Biochemist: The target is a peptidoglycan binding-like domain-containing protein from Streptomycetaceae, possibly just one domain of it, and the binder is a nanobody.

Target sequence: MTKQPPATVTTTRVAPPENPVPRGPANSCNYTSSRPTIRRGSSGAAVQQAQCYLNLSMTGVSMPEDGDFGPVTEAATRRFQRCAGITVDGLIGPQTWSYLIYWADSSTYLC

Starting nanobody: QVQLQESGGGLVQPGGSLRLSCAASGTGASVNAMGWYRQAPGKERELVASISGSGRLEYAESVEGRFTISRDNVKNTLYLQMNSLKPEDTAMYYCRDKRSKSWGQGTQVTVSS

Predicted starting complex, target first:
């Protein structure tokens, strides 16, 4: 069973921001828009992107966004997958990317 | 590193209003997912309202329709407009920056007749 966002969504009374929400590097993950399947041994901008999303998604995860998919990145990936209730294989494929994007944007943490 | 400073708390009568501010500064202080939390004496810190990285808003059921979260991206300031305040809203209110996981120092809100 996948972990869903909290069900405490409240009233839709929302004042739209007067200014657009900026997407700067300090508050978002802007290494690449590419979503290849990556795993232990992968390197490059997609790995940096995933590391950034993992850091954002979980309070207990803080790793360098160095683009090297090593043991720390694999462990964080497996933890993310376990908390999210999806296949725990340490691979970041389409399903894991989708969940990472959701939880990185969320105002709360997956776990 | 991001530094957060809350302000705008105080003593108010039931049914009154307050507006809290959380000024974000420092390296990396820009739009991000942020939230307001509160902690009453003897209770766990709980989420009150939050804004996601894409600007989506969420509210705790207990504040539904009474509180409004907003953010000024030019000033890097998060706001919480609190209307129709009740004694059970009495708490220390904190803001939190998601990326840095930083908390502010808190601002006290006391609702008492």
């Amino acid at each position: 069973m996948t972990k869903q966002p909290p069900a405490t969504v409240t009233t839709t009374r929302v004042a739209p921001p007067e200014n657009p929400v900026p997407r700067g590097p300090a508050n978002s993950c802007n290494y690449t828009s590419s979503r290849p399947t990556i795993r232990r041994g992968s390197s490059g901008a997609a790995v940096q992107q995933a590391q950034c999303y993992l850091n954002l998604s979980m309070t207990g995860v803080s790793m360098p966004e160095d683009g090297d998919f090593g043991p720390v990145t694999e462990a964080a990936t497996r933890r993310f997958q376990r908390c999210a209730g999806i296949t725990v294989d340490g691979l970041i494929g389409p399903q894991t990317w989708s969940y990472l994007i959701y939880w990185a944007d969320s105002s709360t943490y997956l776990c | 590193q991001v530094q957060l400073q809350e302000s705008g708390g105080g003593l108010v009568q039931p049914g009154g209003s307050l507006r809290l501010s959380c000024a974000a500064s420092g390296t990396g202080a820009s739009v991000n997912a942020m939230g307001w939390y509160r902690q009453a004496p003897g209770k766990e810190r709980e989420l009150v309202a939050s804004i996601s990285g894409s600007g989506r808003l969420e509210y705790a059921e207990s504040v539904e329709g009474r509180f409004t979260i907003s953010r000024d991206n030019v000033k890097n300031t998060l706001y919480l407009q609190m209307n129709s305040l009740k004694p059970e809203d009495t708490a220390m209110y904190y803001c939190r920056d998601k990326r840095s996981k930083s908390w502010g120092q808190g601002t006290q809100v006391t609702v008492s007749s």

Where is the site?

Structural biologist: It spans helices and loops around the target's Asn27, Asn55 to Glu65, and Trp103 to Tyr109. Numbering runs sequentially along each chain, without an antibody scheme. All structures and binding effects here are computed, not measured.

Biochemist: Each design makes replacements in the baseline, the best nanobody so far. What do p.Ser52Tyr and p.Gly55Ile do in CDR2?

Structural biologist: They are predicted to be strongly deleterious. Ser52 hydrogen-bonds to target Asp105, while Gly55 has no stable contact. The variant has no reliable pose, so crowding by either larger side chain is only an inference.

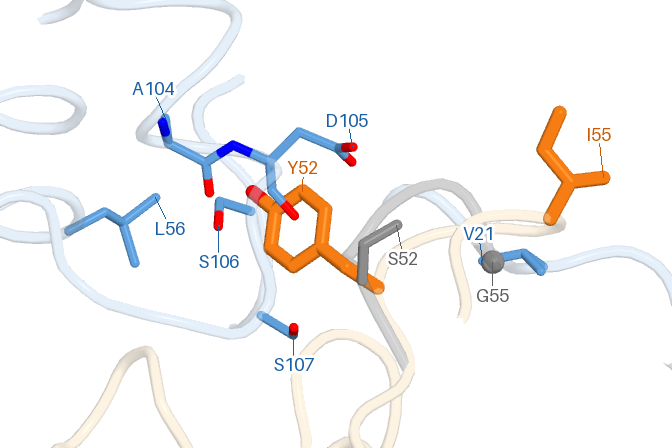
The p.Ser52Tyr and p.Gly55Ile variant overlaid on the earlier pose near target Ala104 to Ser107, with old side chains gray, new ones orange and target residues blue. Each close-up shows one of several predicted models, with close polar atoms joined by dashes; the text counts only contacts that most of the models share.

Biochemist: What about p.Met34His in CDR1 with p.Ser52Asp?

Structural biologist: This pair is predicted to be deleterious. His34 gains packing on target Ser107, but Asp52 puts a negative charge beside target Asp105 where serine offers a hydrogen bond. The pose shifts, and binder Ser54 loses a bond to Asp105. Repulsion plausibly contributes.

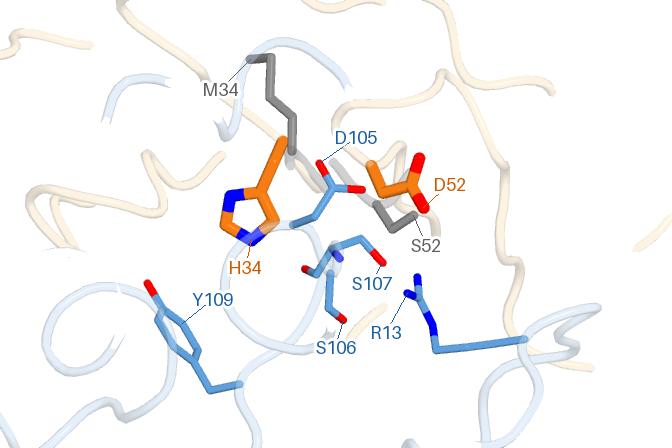
Replacements p.Ser52Asp and p.Met34His near target Asp105, Ser106 and Ser107.

Biochemist: And p.Ser54Pro with p.Asp97Asn in CDR3?

Structural biologist: The predicted effect is neutral. Pro54 trades serine's hydrogen bonds to target Asp105 for packing on Asp105 and Arg23 in a shifted pose, which may compensate. Residue 97 only grazes target Tyr109 either way. The baseline stays.

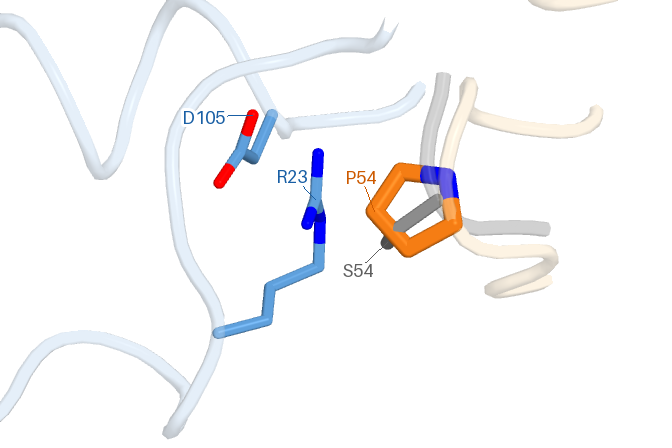
Replacement p.Ser54Pro by target Arg23 and Asp105, with the old binder overlaid on the new pose.

Biochemist: How does p.Arg99Leu fare in CDR3?

Structural biologist: It is predicted to be deleterious. Arg99 lies against target Leu56 and forms a salt bridge with Glu65. Leucine merely brushes target Ser28 and Leu56 as the pose shifts, apparently offering little in exchange here.

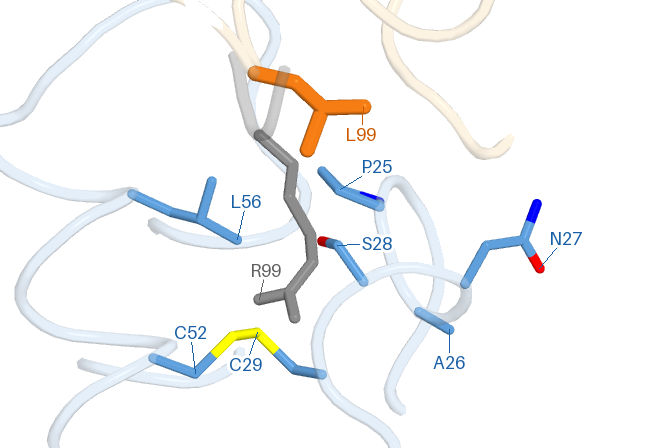
Replacement p.Arg99Leu near target Ser28, Cys52 and Leu56.

Biochemist: Suppose p.Ser52Tyr comes with p.Lys101Arg?

Structural biologist: The prediction is strongly deleterious. In the baseline, CDR3's Lys101 bonds to the backbone of target Asn55 and Val61 and rests on Thr59 and Tyr109. No dependable pose emerges. Tyr52 is again a suspect, but neither replacement is isolated.

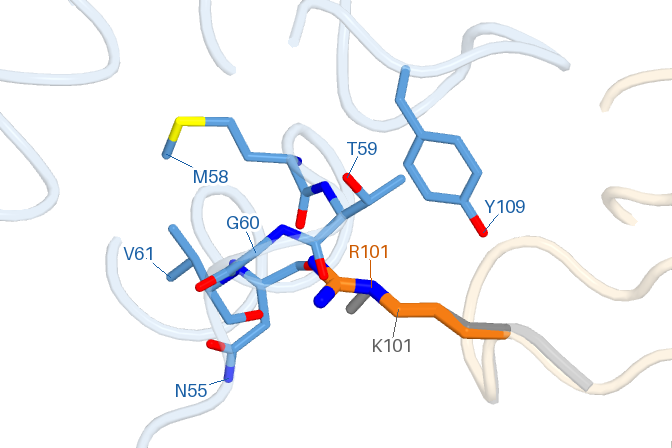
Replacement p.Lys101Arg overlaid on the earlier pose near target Asn55, Val61 and Tyr109.

Biochemist: What of p.Ala33Pro in CDR1 and p.Leu57Phe in CDR2?

Structural biologist: Together they are predicted to be beneficial, and both enter the baseline. Pro33 packs against target Asp105 and Ser106, which alanine hardly reaches. Phe57 meets target Pro16, whereas leucine skims Val14. Binder Asn32 also gains a bond to target Ser28. Proline may stiffen its loop while both rings add contact, but the credit cannot be divided.

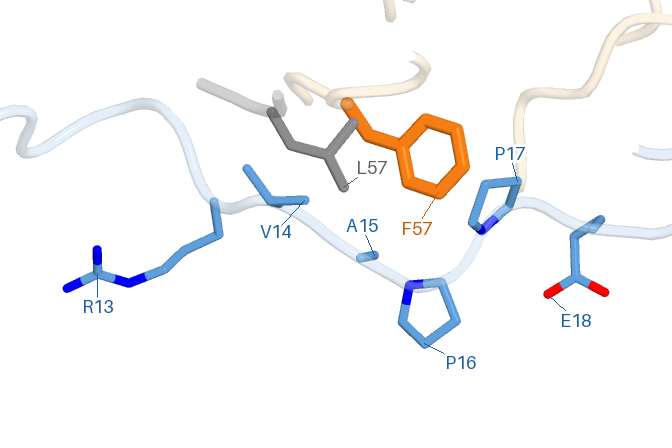
Replacement p.Leu57Phe near target Val14 and Pro16.

Biochemist: What happens with p.Arg99Ser?

Structural biologist: Serine is predicted to be deleterious. It gives up arginine's links to target Ser28 and Glu65 and scarcely reaches Leu56. The pose shifts, and binder Lys101 loses its packing on target Thr59 and Tyr109. Serine is probably too short for this spot.

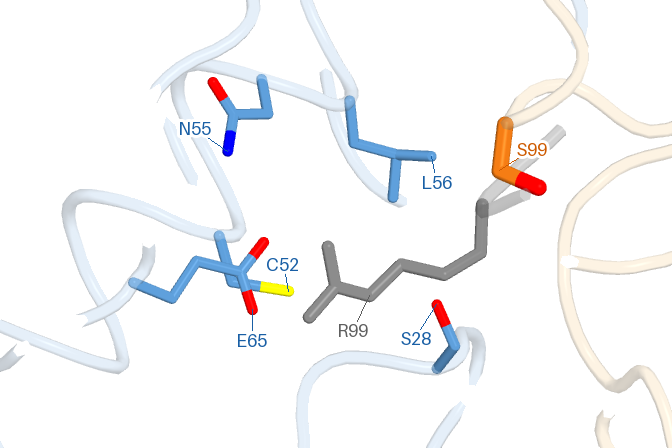
Replacement p.Arg99Ser near target Ser28, Leu56 and Glu65.

Biochemist: And p.Ser50Phe in CDR2?

Structural biologist: That is predicted to be beneficial, and it joins the baseline. A hydrogen bond to target Ser107 gives way to a ring lying against Ser106 and Ser107. As the pose shifts, binder Glu58 takes over bonding to Ser107, binder Arg56 bonds to the Asp105 backbone, and Pro33 moves onto target Leu56. The ring seems to cover more surface while a neighbor satisfies the target's hydroxyl.

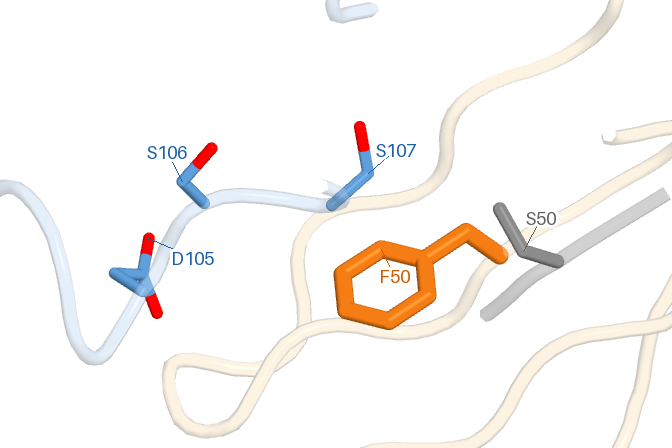
Replacement p.Ser50Phe beside target Asp105, Ser106 and Ser107.

Biochemist: How about two tryptophans, p.Phe57Trp and p.Arg99Trp?

Structural biologist: They are predicted to be deleterious. Phe57 has no lasting contact in this baseline, while Trp57 lies along target Lys3 to Pro6. Trp99 loses the Glu65 salt bridge, contacts target Cys29, Asn30, Tyr53 and Leu56, and bonds to the Ala104 backbone. These contacts belong to a different pose, suggesting that the added bulk suits the previous arrangement poorly.

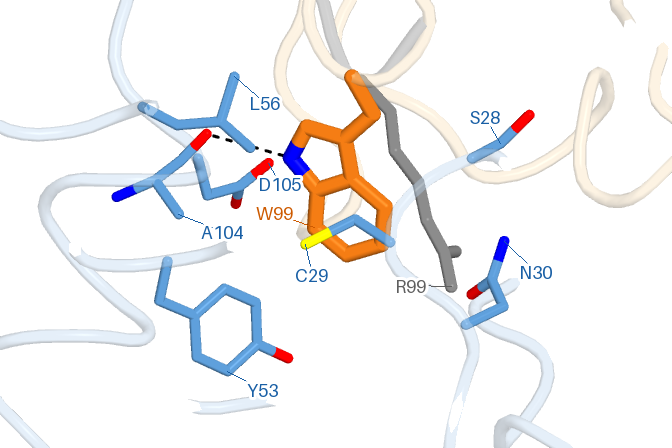
Replacement p.Arg99Trp near target Cys29, Tyr53 and Leu56, with the old binder overlaid on the new pose.

Biochemist: What do p.Ser52Tyr and p.Lys98Ser give?

Structural biologist: A strongly deleterious prediction, with no credible pose. CDR3's Lys98 bonds to the backbone of target Leu56, Trp103, Ser106 and Thr108 and packs against Leu56 and Tyr109. Serine could hardly span that network, though Tyr52, which removes the serine bonded to target Asp105, could be enough to explain the result.

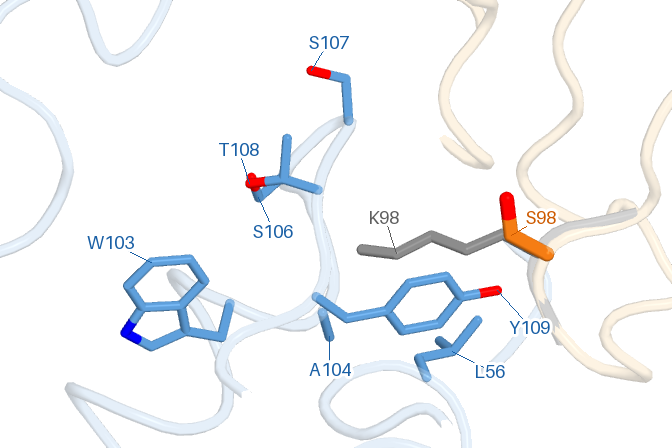
Replacement p.Lys98Ser overlaid on the earlier pose near target Trp103, Ser106 and Thr108.

Biochemist: And p.Lys98Leu with p.Arg99Asn?

Structural biologist: These are predicted to be strongly deleterious, and the pose is unresolved. Leucine lacks the ammonium group that lysine offers to backbone carbonyls, and asparagine has less reach than arginine toward target Leu56 and Glu65. Either loss could matter.

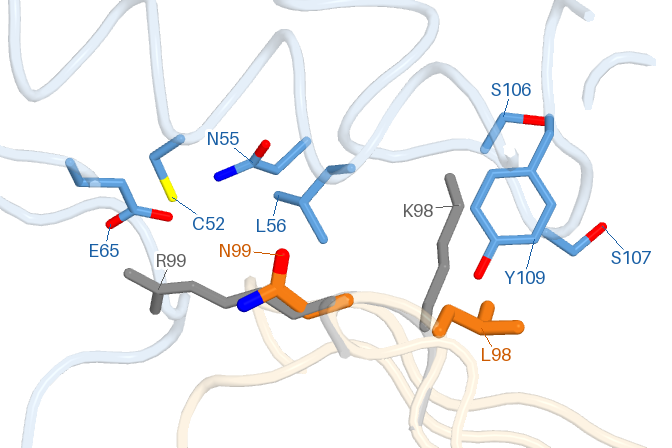
Replacements p.Lys98Leu and p.Arg99Asn overlaid on the earlier pose near target Leu56, Glu65 and Tyr109.

Biochemist: What if p.Phe50Ser accompanies p.Lys101Arg?

Structural biologist: The combination is predicted to be strongly deleterious. Ser50 regains its bond to target Ser107, but the pose shifts and the contacts gained with phenylalanine disappear. Arg101 keeps lysine's backbone bonds to target Asn55, Met58 and Val61, yet loses packing on Thr59 and Tyr109. The reversal at 50 probably explains part, and arginine's broader tip may add to it.

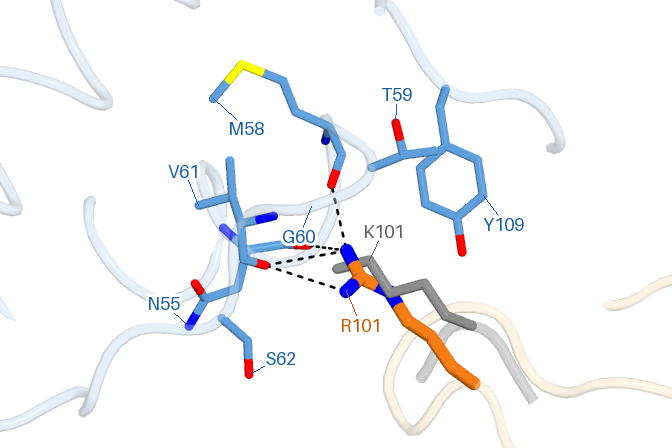
Replacement p.Lys101Arg near target Asn55, Met58, Thr59, Val61 and Tyr109.

Biochemist: How does p.Lys101Leu do by itself?

Structural biologist: It is predicted to be deleterious. All of lysine's bonds and packing go, leaving a glancing contact with target Gly60 in a shifted pose. These backbone groups appear to need a long hydrogen-bond donor.

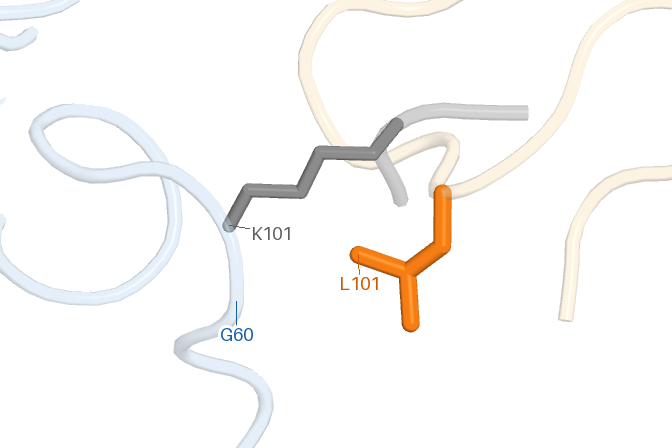
Replacement p.Lys101Leu near target Gly60, with the old binder overlaid on the new pose.

Biochemist: And returning to leucine with p.Phe57Leu?

Structural biologist: That is predicted to be neutral. Neither side chain holds a steady contact, although the pose shifts. The ring therefore seems dispensable in this setting, but the baseline keeps Phe57.

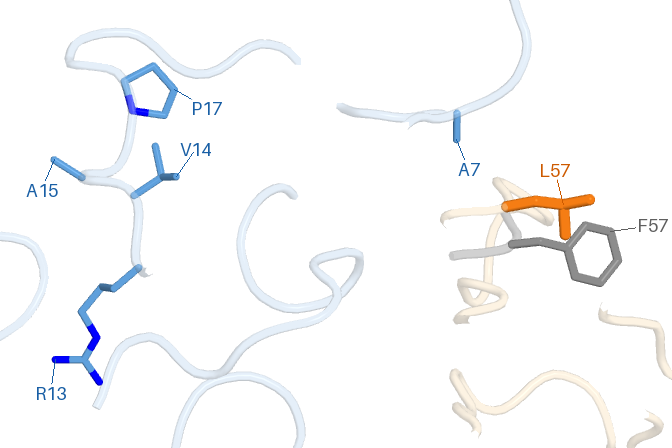
Replacement p.Phe57Leu near target Arg13, Val14 and Pro17.

Biochemist: What about p.Phe50Leu with p.Arg96Leu in CDR3?

Structural biologist: For this pair the prediction is strongly deleterious. Phe50 rests on target Ser106 and Ser107, and Arg96 on Tyr109. Both have flat groups that leucine may imitate poorly, but without a trustworthy pose that remains conjecture.

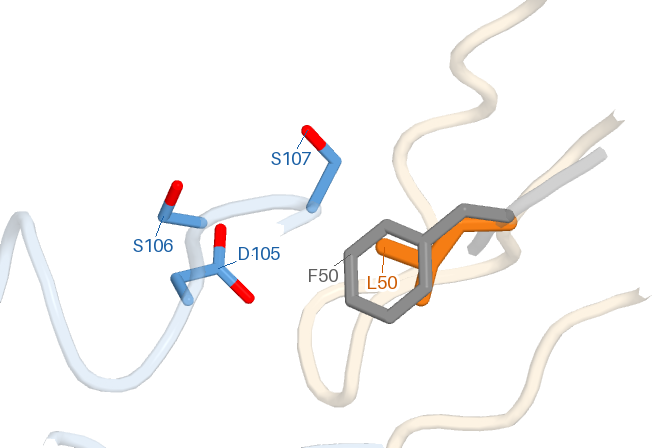
Replacement p.Phe50Leu near target Asp105, Ser106 and Ser107.

Biochemist: How do p.Lys98Gln and p.Arg99Tyr compare?

Structural biologist: They are predicted to be strongly deleterious. In a different pose, Gln98 bonds only to the backbone of target Ala104 and Ser106. Tyr99 packs against target Ser28, Cys29, Leu56 and Ala104, without a salt bridge. Uncharged glutamine may be a poor stand-in for lysine, though tyrosine's bulk could also contribute.

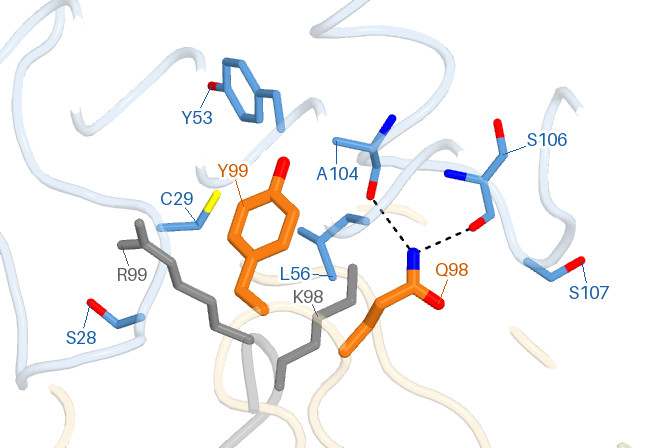
Replacements p.Lys98Gln and p.Arg99Tyr near target Ser28, Leu56, Ala104 and Ser106.

Biochemist: And p.Pro33Asn with p.Gly53Gln in CDR2?

Structural biologist: The predicted effect is deleterious. Asn33 stays against target Leu56 and adds a bond to Ser28. Gln53 packs on target Leu56 and Asp105, but glycine's backbone bond to target Asn27 disappears as the pose shifts. Losing proline's rigidity or glycine's close approach may outweigh the additions.

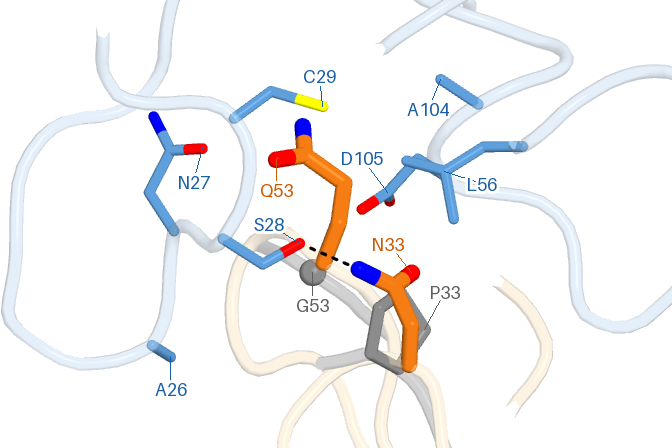
Replacements p.Pro33Asn and p.Gly53Gln near target Asn27, Ser28, Leu56 and Asp105.

Biochemist: What does reversing a charge with p.Arg99Glu do?

Structural biologist: It is predicted to be neutral, so Arg99 stays. Glutamate still packs on target Leu56 but puts like charge near Glu65, while binder Val31 gains contact with target Ser28. The salt bridge thus appears nonessential, and packing on Leu56 may matter more.

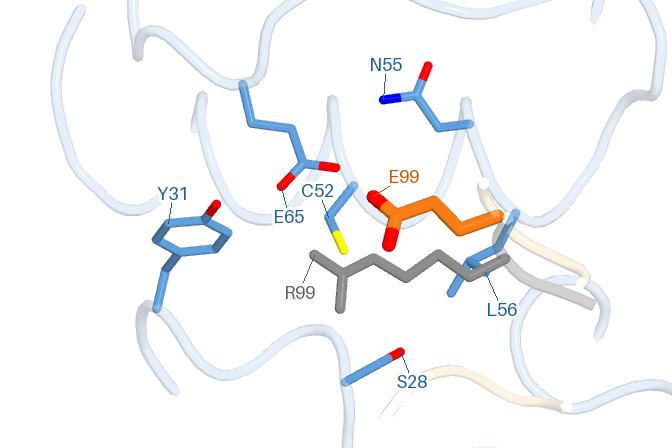
Replacement p.Arg99Glu near target Leu56 and Glu65.

Biochemist: And p.Arg96His with p.Arg99Leu?

Structural biologist: This design is predicted to be beneficial and becomes the baseline. His96 preserves the packing on target Tyr109. Leu99 gives up the links to target Ser28 and Glu65 but sits against Asn55 and Leu56, and the shifted pose brings binder Val31 onto target Pro25. Leucine alone is predicted to be deleterious in the starting nanobody, so histidine or the intervening replacements may help it fit.

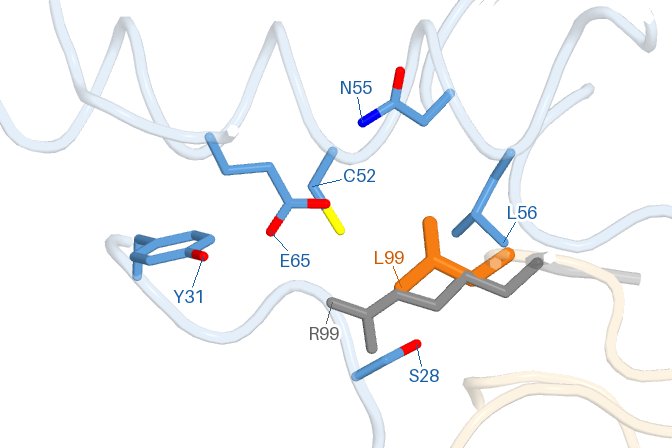
Replacement p.Arg99Leu near target Asn55, Leu56 and Glu65.

Biochemist: Which design is best overall?

Structural biologist: That one, carrying p.Ala33Pro, p.Ser50Phe, p.Leu57Phe, p.Arg96His and p.Arg99Leu. It is predicted to be far better than the start, with a confidently modelled interface.

Final nanobody: QVQLQESGGGLVQPGGSLRLSCAASGTGASVNPMGWYRQAPGKERELVAFISGSGRFEYAESVEGRFTISRDNVKNTLYLQMNSLKPEDTAMYYCHDKLSKSWGQGTQVTVSS

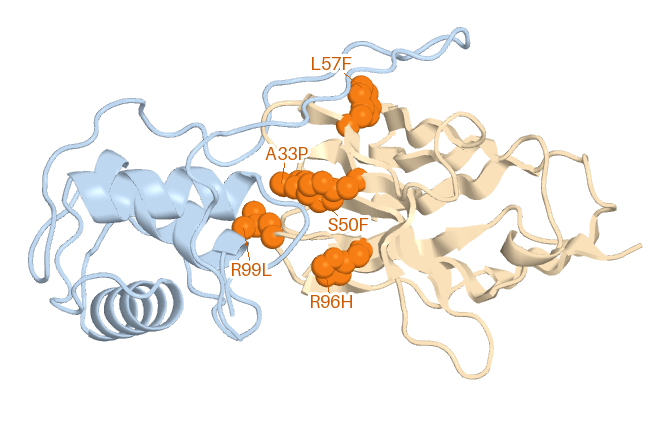
The final complex, with the target pale blue, the binder pale orange and side chains differing from the start as orange spheres.

Biochemist: So what does this target want from a binder?

Structural biologist: The predictions favor lysines at binder positions 98 and 101, reaching the target's backbone and lying against its Tyr109, although only 101 is changed in isolation. Around target Asp105 they favor small Ser52 and Gly53, supported by Ser54 and the salt bridge from Arg56. They favor an aromatic ring at 50 over target Ser106 and Ser107, with binder Glu58 supplying the hydrogen bond. The best model also has Pro33 and Leu99 against target Leu56, and a flat side chain at 96 against Tyr109. Position 57 seems more tolerant, and 99 appears to need packing more than a particular charge.

They disfavor shortening residue 99 to serine and, mostly on evidence from paired replacements, tyrosine or aspartate at 52, large aromatics at 99, and replacing either lysine.